The binder covers a largely hydrophobic surface of a coenzyme Q-binding protein COQ10 START domain-containing protein from Meyerozyma, where helices near both ends of the target chain meet a strand and neighboring loops. All structures and changes in binding described here are computational predictions, unconfirmed by measurement.

Target sequence: MQDAVGGLNLLLYKYTVCHNSTNMTKISTSIIIDAPPSKVKEVFLDFKSYPSWNSFVTSIKGDSQEVGSILNVEITPPGKSKQQFKPKIVENSDTKFAWVGSLGSEYIFKGHHQYEFISVENGTKTKLVQSEDFSGILSSPLLYLVKASTLKGFENSNEDLKKKVESS

Starting minibinder, 82 residues: SEEELGGGEEEEEEAKAAKIKKLEDQIFRLLNEIDPKDDEIIKLRKEGTPEGRKEIKKLKIEILKLLEKIDKKFAEIEKIRQ

Co-folded model of the target and the binder:
């Protein structure tokens, strides 16, 4: 192993310099849902129902919804293979839900995913903002591969939630 | 022979998309191989033994080899897209 330490340094240099050309570390979407934030969040937190209505977040399992709890989440991005990860809940208030997940390690690829339930039209409607901040040495090249499908997945999930809430 | 001209371009584009999807799947599988190795490094650091430090060095080398494989697959995808 003639140059193992040098090999890691070169890989880090390549991914910090060559693949960071887009300056994209965040994806964000929003949708208007014709229901109060409390109703939207109630349906959002019914994790056991996700396989029946959400085409992107196809499964969420976990014993608790408290901050610090670990979930088991399955996503199926459009045109991509399904993926599983175990994010930790970092925020769960009346107006926000957030988790942090990673692939490989937080040093390699980390995602901070947020949902905001913003009251609009005097509380009769909700502006749902879904966003994710990405970091790690492979975040730029991985986003180059999957940004479009991930963004479409967020939009599909937003629309699926809207339909679920408004049909009840 | 003339029936090959129109179908060839469409089949070539589908073949490129399939190759890219396969390479993407391989990248995610390699990332999933890194997860348990990183978990073990975290555990061994908490223990703090000389034997643990030797194992951490071995695991880091294994992770570097996996990252090199991932880098080659990124390069293969880039070549197909050009």
């Amino acid at each position: 192993m003639q140059d193992a330490v040098g090999g890691l340094n070169l890989l880090l240099y390549k991914y910090t310099v060559c693949h960071n050309s887009t300056n994209m570390t965040k994806i964000s979407t929003s949708i208007i849902i014709d229901a109060p934030p409390s109703k939207v969040k109630e349906v959002f937190l019914d994790f056991k129902s996700y396989p029946s209505w959400n085409s992107f977040v196809t499964s969420i399992k976990g014993d608790s919804q408290e901050v610090g709890s670990i979930l088991n989440v399955e996503i199926t991005p459009p045109g991509k293979s399904k993926q599983q990860f175990k994010p930790k809940i970092v925020e769960n208030s009346d107006t926000k839900f957030a988790w942090v997940g990673s692939l490989g390690s937080e040093y390699i690829f980390k995602g901070h995913h947020q949902y905001e339930f913003i009251s609009v039209e005097n509380g009769t409607k909700t502006k749902l903002v879904q966003s994710e901040d990405f970091s790690g040495i492979l975040s730029s090249p991985l986003l180059y591969l999957v940004k479009a499908s991930t963004l479409k997945g967020f939009e599909n999930s937003n629309e699926d939630l809207k339909k679920k809430v408004e049909s009840s | 022979s003339e029936e090959e001209l129109g179908g060839g371009e469409e089949e070539e584009e589908e073949a490129k998309a399939a190759k890219i999807k396969k390479l993407e799947d391989q990248i995610f599988r390699l990332l999933n191989e890194i997860d348990p190795k990183d978990d073990e490094i975290i555990k061994l650091r908490k223990e703090g033994t000389p034997e643990g430090r030797k194992e951490i060095k071995k695991l880091k080398i294994e992770i570097l080899k996996l990252l090199e494989k991932i880098d080659k697959k990124f390069a293969e995808i880039e070549k197909i897209r050009q």

On binder helix 1, F28, L31 and I34 lie against a patch that includes target L103, I108 and L142. On helix 2, L64, L67 and D71 follow the target's N-terminal helix, while F74 and I77 reach target L145. Each variant is built on the running best, initially the starting design, and compared with it. Residues belong to the binder unless marked as the target's.

Variant 1 carries E24T and R81N. E24 forms a salt bridge with target K80, and R81 grazes target Y144 and L145. The pair is predicted to improve binding and is carried forward. T24 rests against target L145, while N81 only brushes target Y144. A small nonpolar contact may be worth more here than an exposed salt bridge, although neither replacement is tested alone.

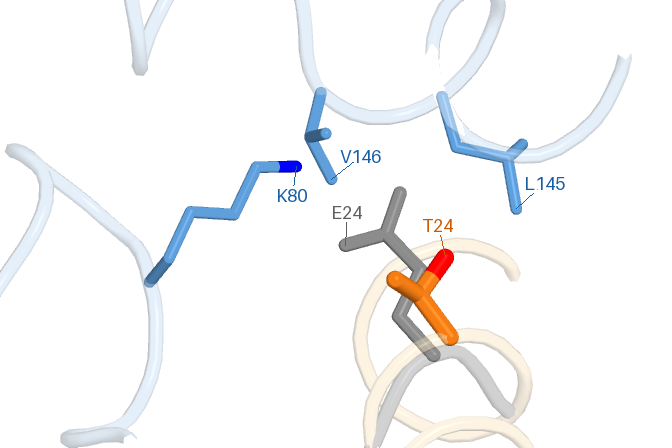
E24T, with the old side chain in gray, the new one in orange and target K80, L145 and V146 in blue. The close-ups each come from a single predicted structure, whose polar contacts are dashed; only those that persist from model to model count as bonds in the text.

Variant 2 combines R29A, D35T, D38N and N81A. D35 hydrogen-bonds to the backbone of target G104, D38 meets target S105, N81 brushes target Y144, and R29 has no stable partner. Predicted affinity is far lower. The model cannot place this binder reliably, so contacts offer no explanation.

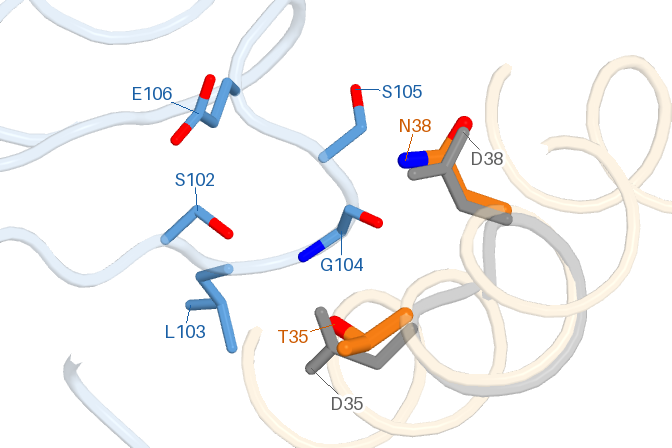
D35T and D38N, overlaid on the earlier pose, near target G104 and S105.

Variant 3 introduces D25P, I34K, L64I and L67I. D25 hydrogen-bonds to target S81, I34 and L67 both touch target I108, and L64 covers target A4 and L8. By the model, it is much less likely to bind. No dependable pose emerges. Proline may disturb helix 1, and lysine may suit the nonpolar patch poorly.

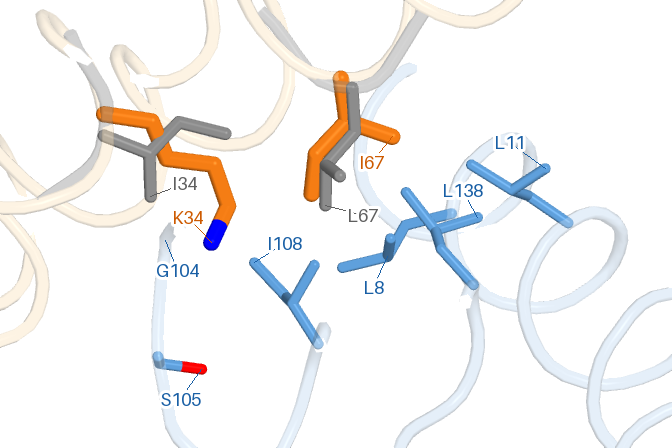
L67I and I34K, overlaid on the earlier pose, near target L11, G104 and I108.

Variant 4 makes N32D, D38H, I61L and N81W. N32 skims target Q84 and L103, D38 meets target S105, N81 brushes target Y144, and I61 makes no lasting contact. The set is predicted to impair binding greatly. The binder's placement is uncertain, as is the cause.

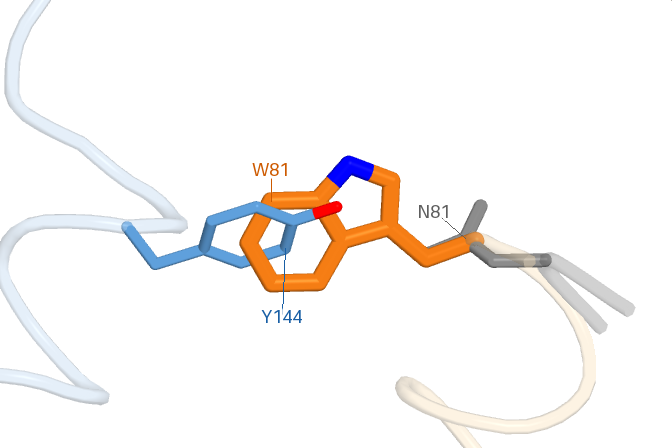
N81W, overlaid on the earlier pose, beside target Y144.

Variant 5 carries F28Y, F74L and N81G. F28 sits among target Q83, L103, L142 and V146, F74 covers target P141, L142 and L145, and N81 is peripheral. Predicted affinity falls sharply. No reliable complex forms in the model, perhaps because a hydroxyl enters one hydrophobic patch while the other loses an aromatic ring.

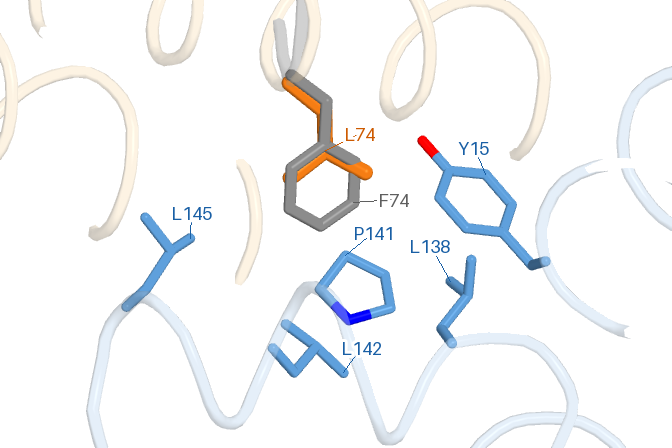
F74L, overlaid on the earlier pose, near target P141, L142 and L145.

Variant 6 pairs F28I, in the patch around target L103, with D35F, at the hydrogen bond to target G104. The model makes binding far less likely and settles on no pose. Isoleucine may underfill the ring's space, and a phenylalanine side chain cannot supply the hydrogen bond.

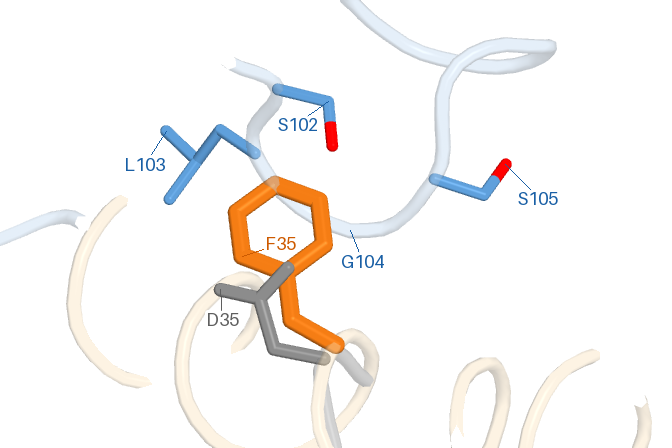
D35F, overlaid on the earlier pose, near target L103, G104 and S105.

Variant 7 combines K21P, D35T and I80V. K21 grazes target G79 and S81, D35 bonds to target G104, and I80 has no stable partner. Predicted affinity is higher, and this becomes the running best. T35 keeps the backbone hydrogen bond, while P21 and V80 make no lasting contact. A neutral hydroxyl may serve this loop at a lower desolvation cost than a carboxylate. D35T also occurs in variant 2, so the accompanying replacements evidently matter.

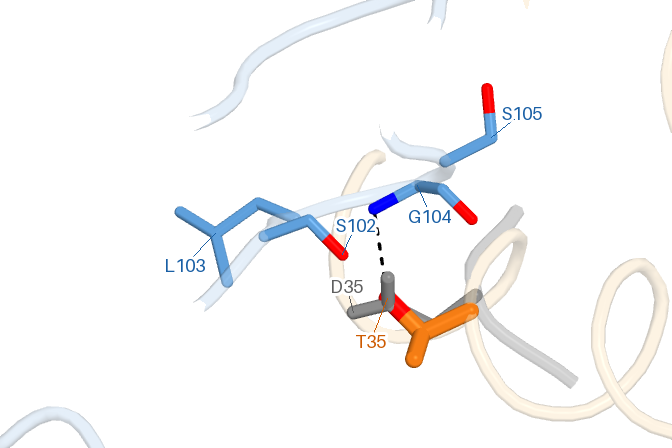
D35T beside target S102, L103, G104 and S105.

Variant 8 introduces F28L, R29Q, I63M and E78A. F28 fills its hydrophobic patch, I63 skims target A4, and R29 and E78 lack steady partners. These replacements are predicted to impair binding. L28 retains target Q83 and L142 but loses target L103 and V146, and both L31 and F74 come away from target L142. The smaller side chain probably loosens the surrounding packing.

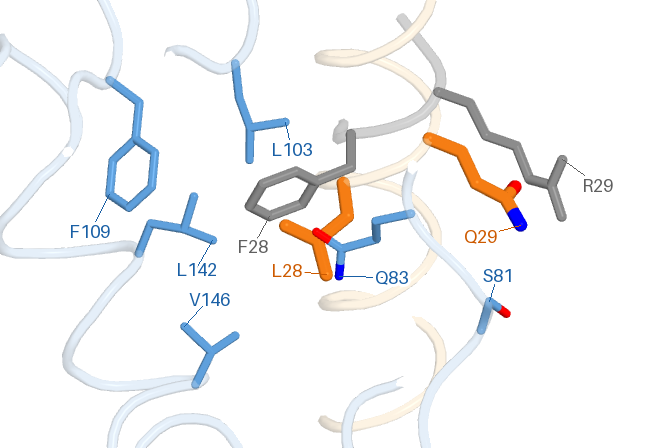
F28L and R29Q with target Q83, L103, L142 and V146.

Variant 9 makes D38G, L64R and E78Q. D38 lies against target S105 and L64 against target A4, while E78 has no regular contact. Predicted affinity is much lower. R64 loses its hold on the target, G38 and Q78 make only glancing contacts, and F28 parts from target Q83. Arginine likely suits the nonpolar helix face poorly, and glycine leaves no side chain for the loop.

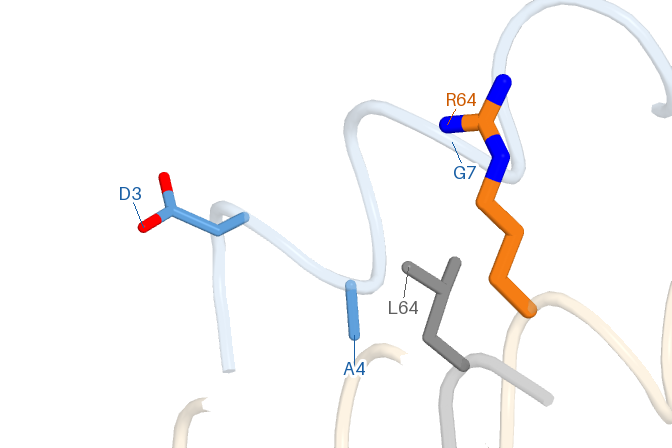
L64R near target D3, A4 and G7.

Variant 10 carries I34L, T35S and F74A. I34 touches target G104 and I108, T35 bonds to target G104, and F74 nestles among target Y15, L138, P141, L142 and L145. Binding is predicted to be severely impaired. There is no trustworthy pose, but the cavity left by removing the ring is a plausible contributor.

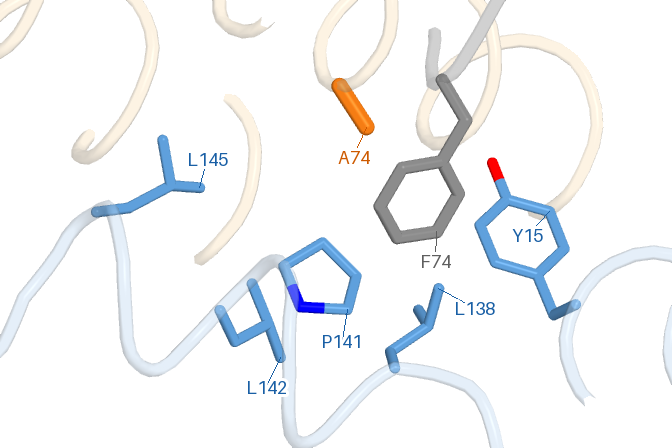
F74A among target Y15, L138, P141, L142 and L145.

Variant 11 combines T35Y, K60Y, E78F and N81V. T35 bonds to target G104 and K60 lies on target M1, while E78 and N81 contribute little contact. This binder is far less likely to bind, by the model, and its position is unresolved. Tyrosine may be too large to approach the loop backbone as threonine does.

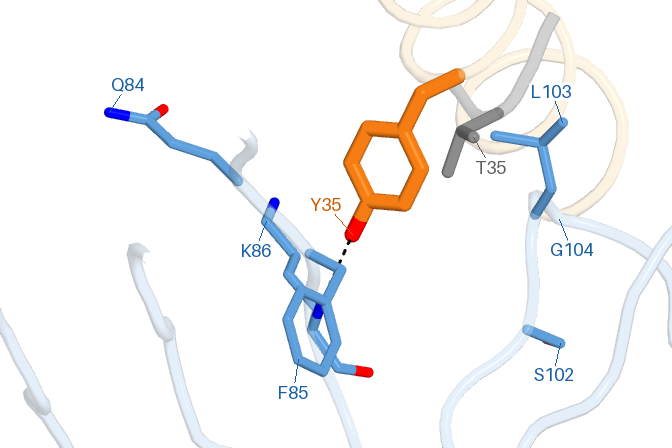
T35Y near target Q84, S102, L103 and G104.

Variant 12 introduces P21N, D38N, K60E and I77V. P21 has no stable partner, whereas D38, K60 and I77 touch target S105, M1 and L145, respectively. The combination is predicted to improve binding and becomes the running best. N21 gains a hydrogen bond to target K80, N38 and V77 preserve their predecessors' contacts, and E60 releases target M1. The added bond may help, though its share cannot be separated. Like D35T, D38N fares better here than in the company it has in variant 2.

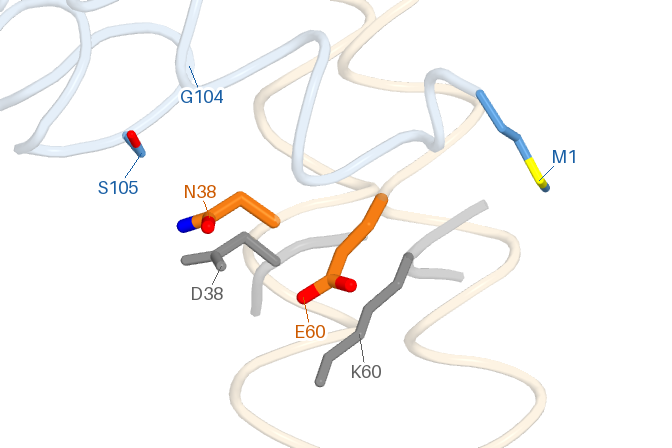
D38N and K60E with target M1, G104 and S105.

Variant 13 makes F28W, T35I, L67I and D71H. F28 and T35 hold their usual contacts, and L67 touches target L11 and I108. D71 lies on target L11, with a salt bridge to target K14 and a hydrogen bond to target Y15. Predicted affinity drops steeply, with no credible pose. Tryptophan may overfill its site, while T35I and D71H remove a bonding hydroxyl and a paired charge.

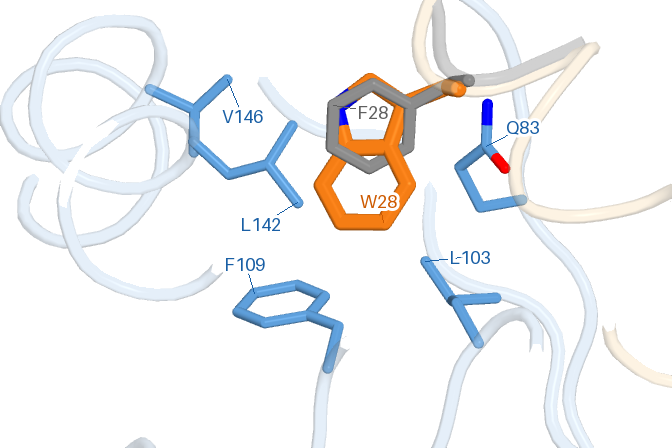
F28W, overlaid on the earlier pose, among target Q83, L103, L142 and V146.

Variant 14 carries N21V, T35V and F74M. N21 and T35 hydrogen-bond to target K80 and G104, and F74 covers target P141, L142 and L145. The model predicts a large impairment of binding and leaves the placement uncertain. Valine side chains can form neither bond, which may compound the loss of the flat ring.

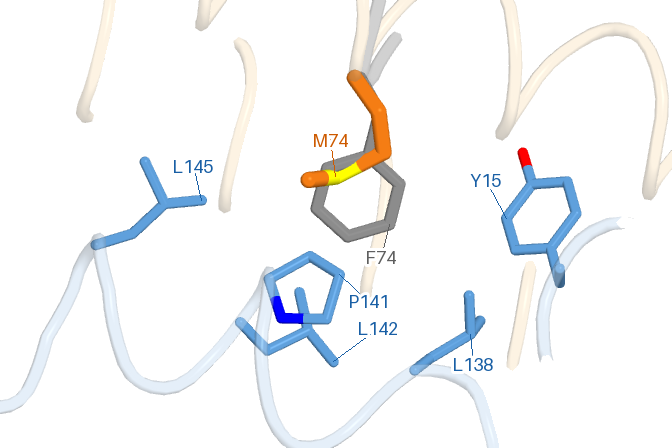
F74M near target Y15, P141, L142 and L145.

Variant 15 combines T24A, F28M and N32S. T24 touches target L145, F28 spans target Q83, L103, L142 and V146, and N32 now hydrogen-bonds to target Q83. Predicted affinity is far lower. A24 keeps its contact, but M28 misses target V146, S32 loses the bond, and L64 leaves target L8. New contacts from D25 to target K80 and S81 apparently do not compensate.

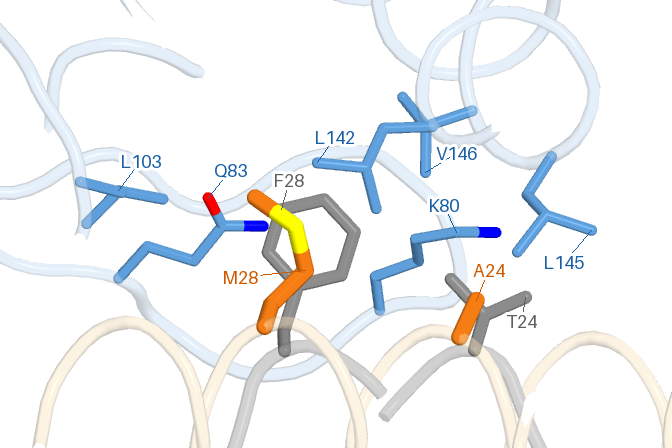
F28M and T24A with target Q83, L103, L142, L145 and V146.

Variant 16 introduces N32W, D71Y and F74Y. N32 bonds to target Q83 and D71 to target K14 and Y15, while F74 covers the patch around target L142. By the model, binding is much less likely. W32 lies on target Q83, Q84 and L103, Y71 lies on target L11 and Y15, and Y74 exchanges target L142 for target H19 and Y144. The extra packing seems a poor trade for the lost hydrogen bonds and salt bridge.

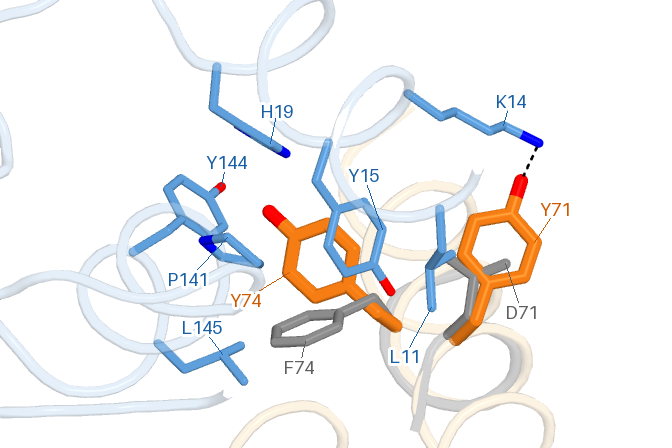
F74Y and D71Y with target K14, Y15, H19, P141 and Y144.

Variant 17 pairs I34L with V77F. I34 touches target G104 and I108, and V77 touches target L145. The pair is predicted to impair binding substantially. L34 keeps the same partners and F77 adds target Y144. Elsewhere, E60 meets target A4, and L64 trades target L8 for target Q2. Helix 2 may have shifted, but the contacts do not clearly explain so large a loss.

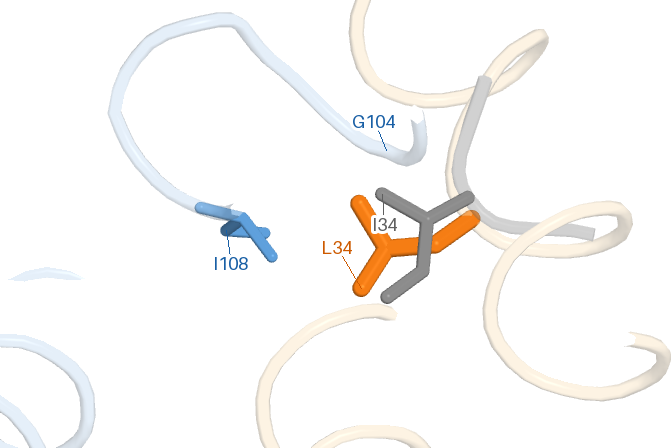
I34L beside target G104 and I108.

Variant 18 makes T24W, T35F and F74W. T24 and F74 share target L145, and T35 bonds to target G104. Predicted affinity is much lower, and no reliable pose is found. The larger rings may crowd the interface, and F35 lacks a hydroxyl for the loop.

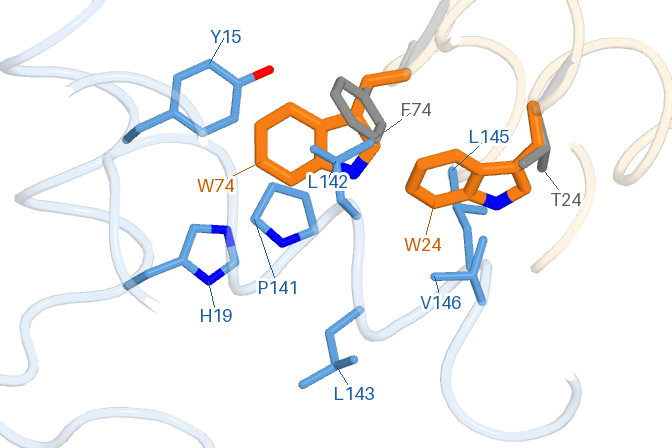
F74W and T24W, overlaid on the earlier pose, near target Y15, P141, L142 and L145.

The best design overall is variant 12, whose predicted affinity is far higher than that of the start and whose interface is modelled with confidence. It carries K21N, E24T, D35T, D38N, K60E, I77V, I80V and R81N.

Final sequence: SEEELGGGEEEEEEAKAAKINKLTDQIFRLLNEITPKNDEIIKLRKEGTPEGRKEIKKLEIEILKLLEKIDKKFAEVEKVNQ

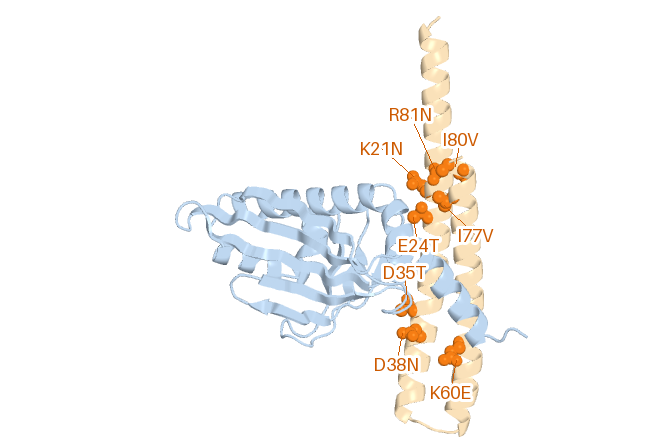
The final complex, with the target in pale blue, the binder in pale orange and side chains that differ from the start as orange spheres.

The predictions favor a hydrophobic center built on phenylalanine at binder positions 28 and 74, covering target L103, P141, L142, L145 and V146. Aliphatic L31, I34, L64, L67 and V77 extend this packing, helped by the small T24. Around it, the model prefers compact polar side chains with defined partners: N21 with target K80, D25 with target S81, N32 with target Q83, T35 with the backbone of target G104, N38 with target S105, and acidic D71 with target K14 and Y15. Because every variant combines replacements, these preferences are inferences. They argue against resizing either phenylalanine, placing positive charge at 34 or 64, and exchanging the hydrogen-bonding side chains at 32, 35 and 71 for hydrophobic bulk.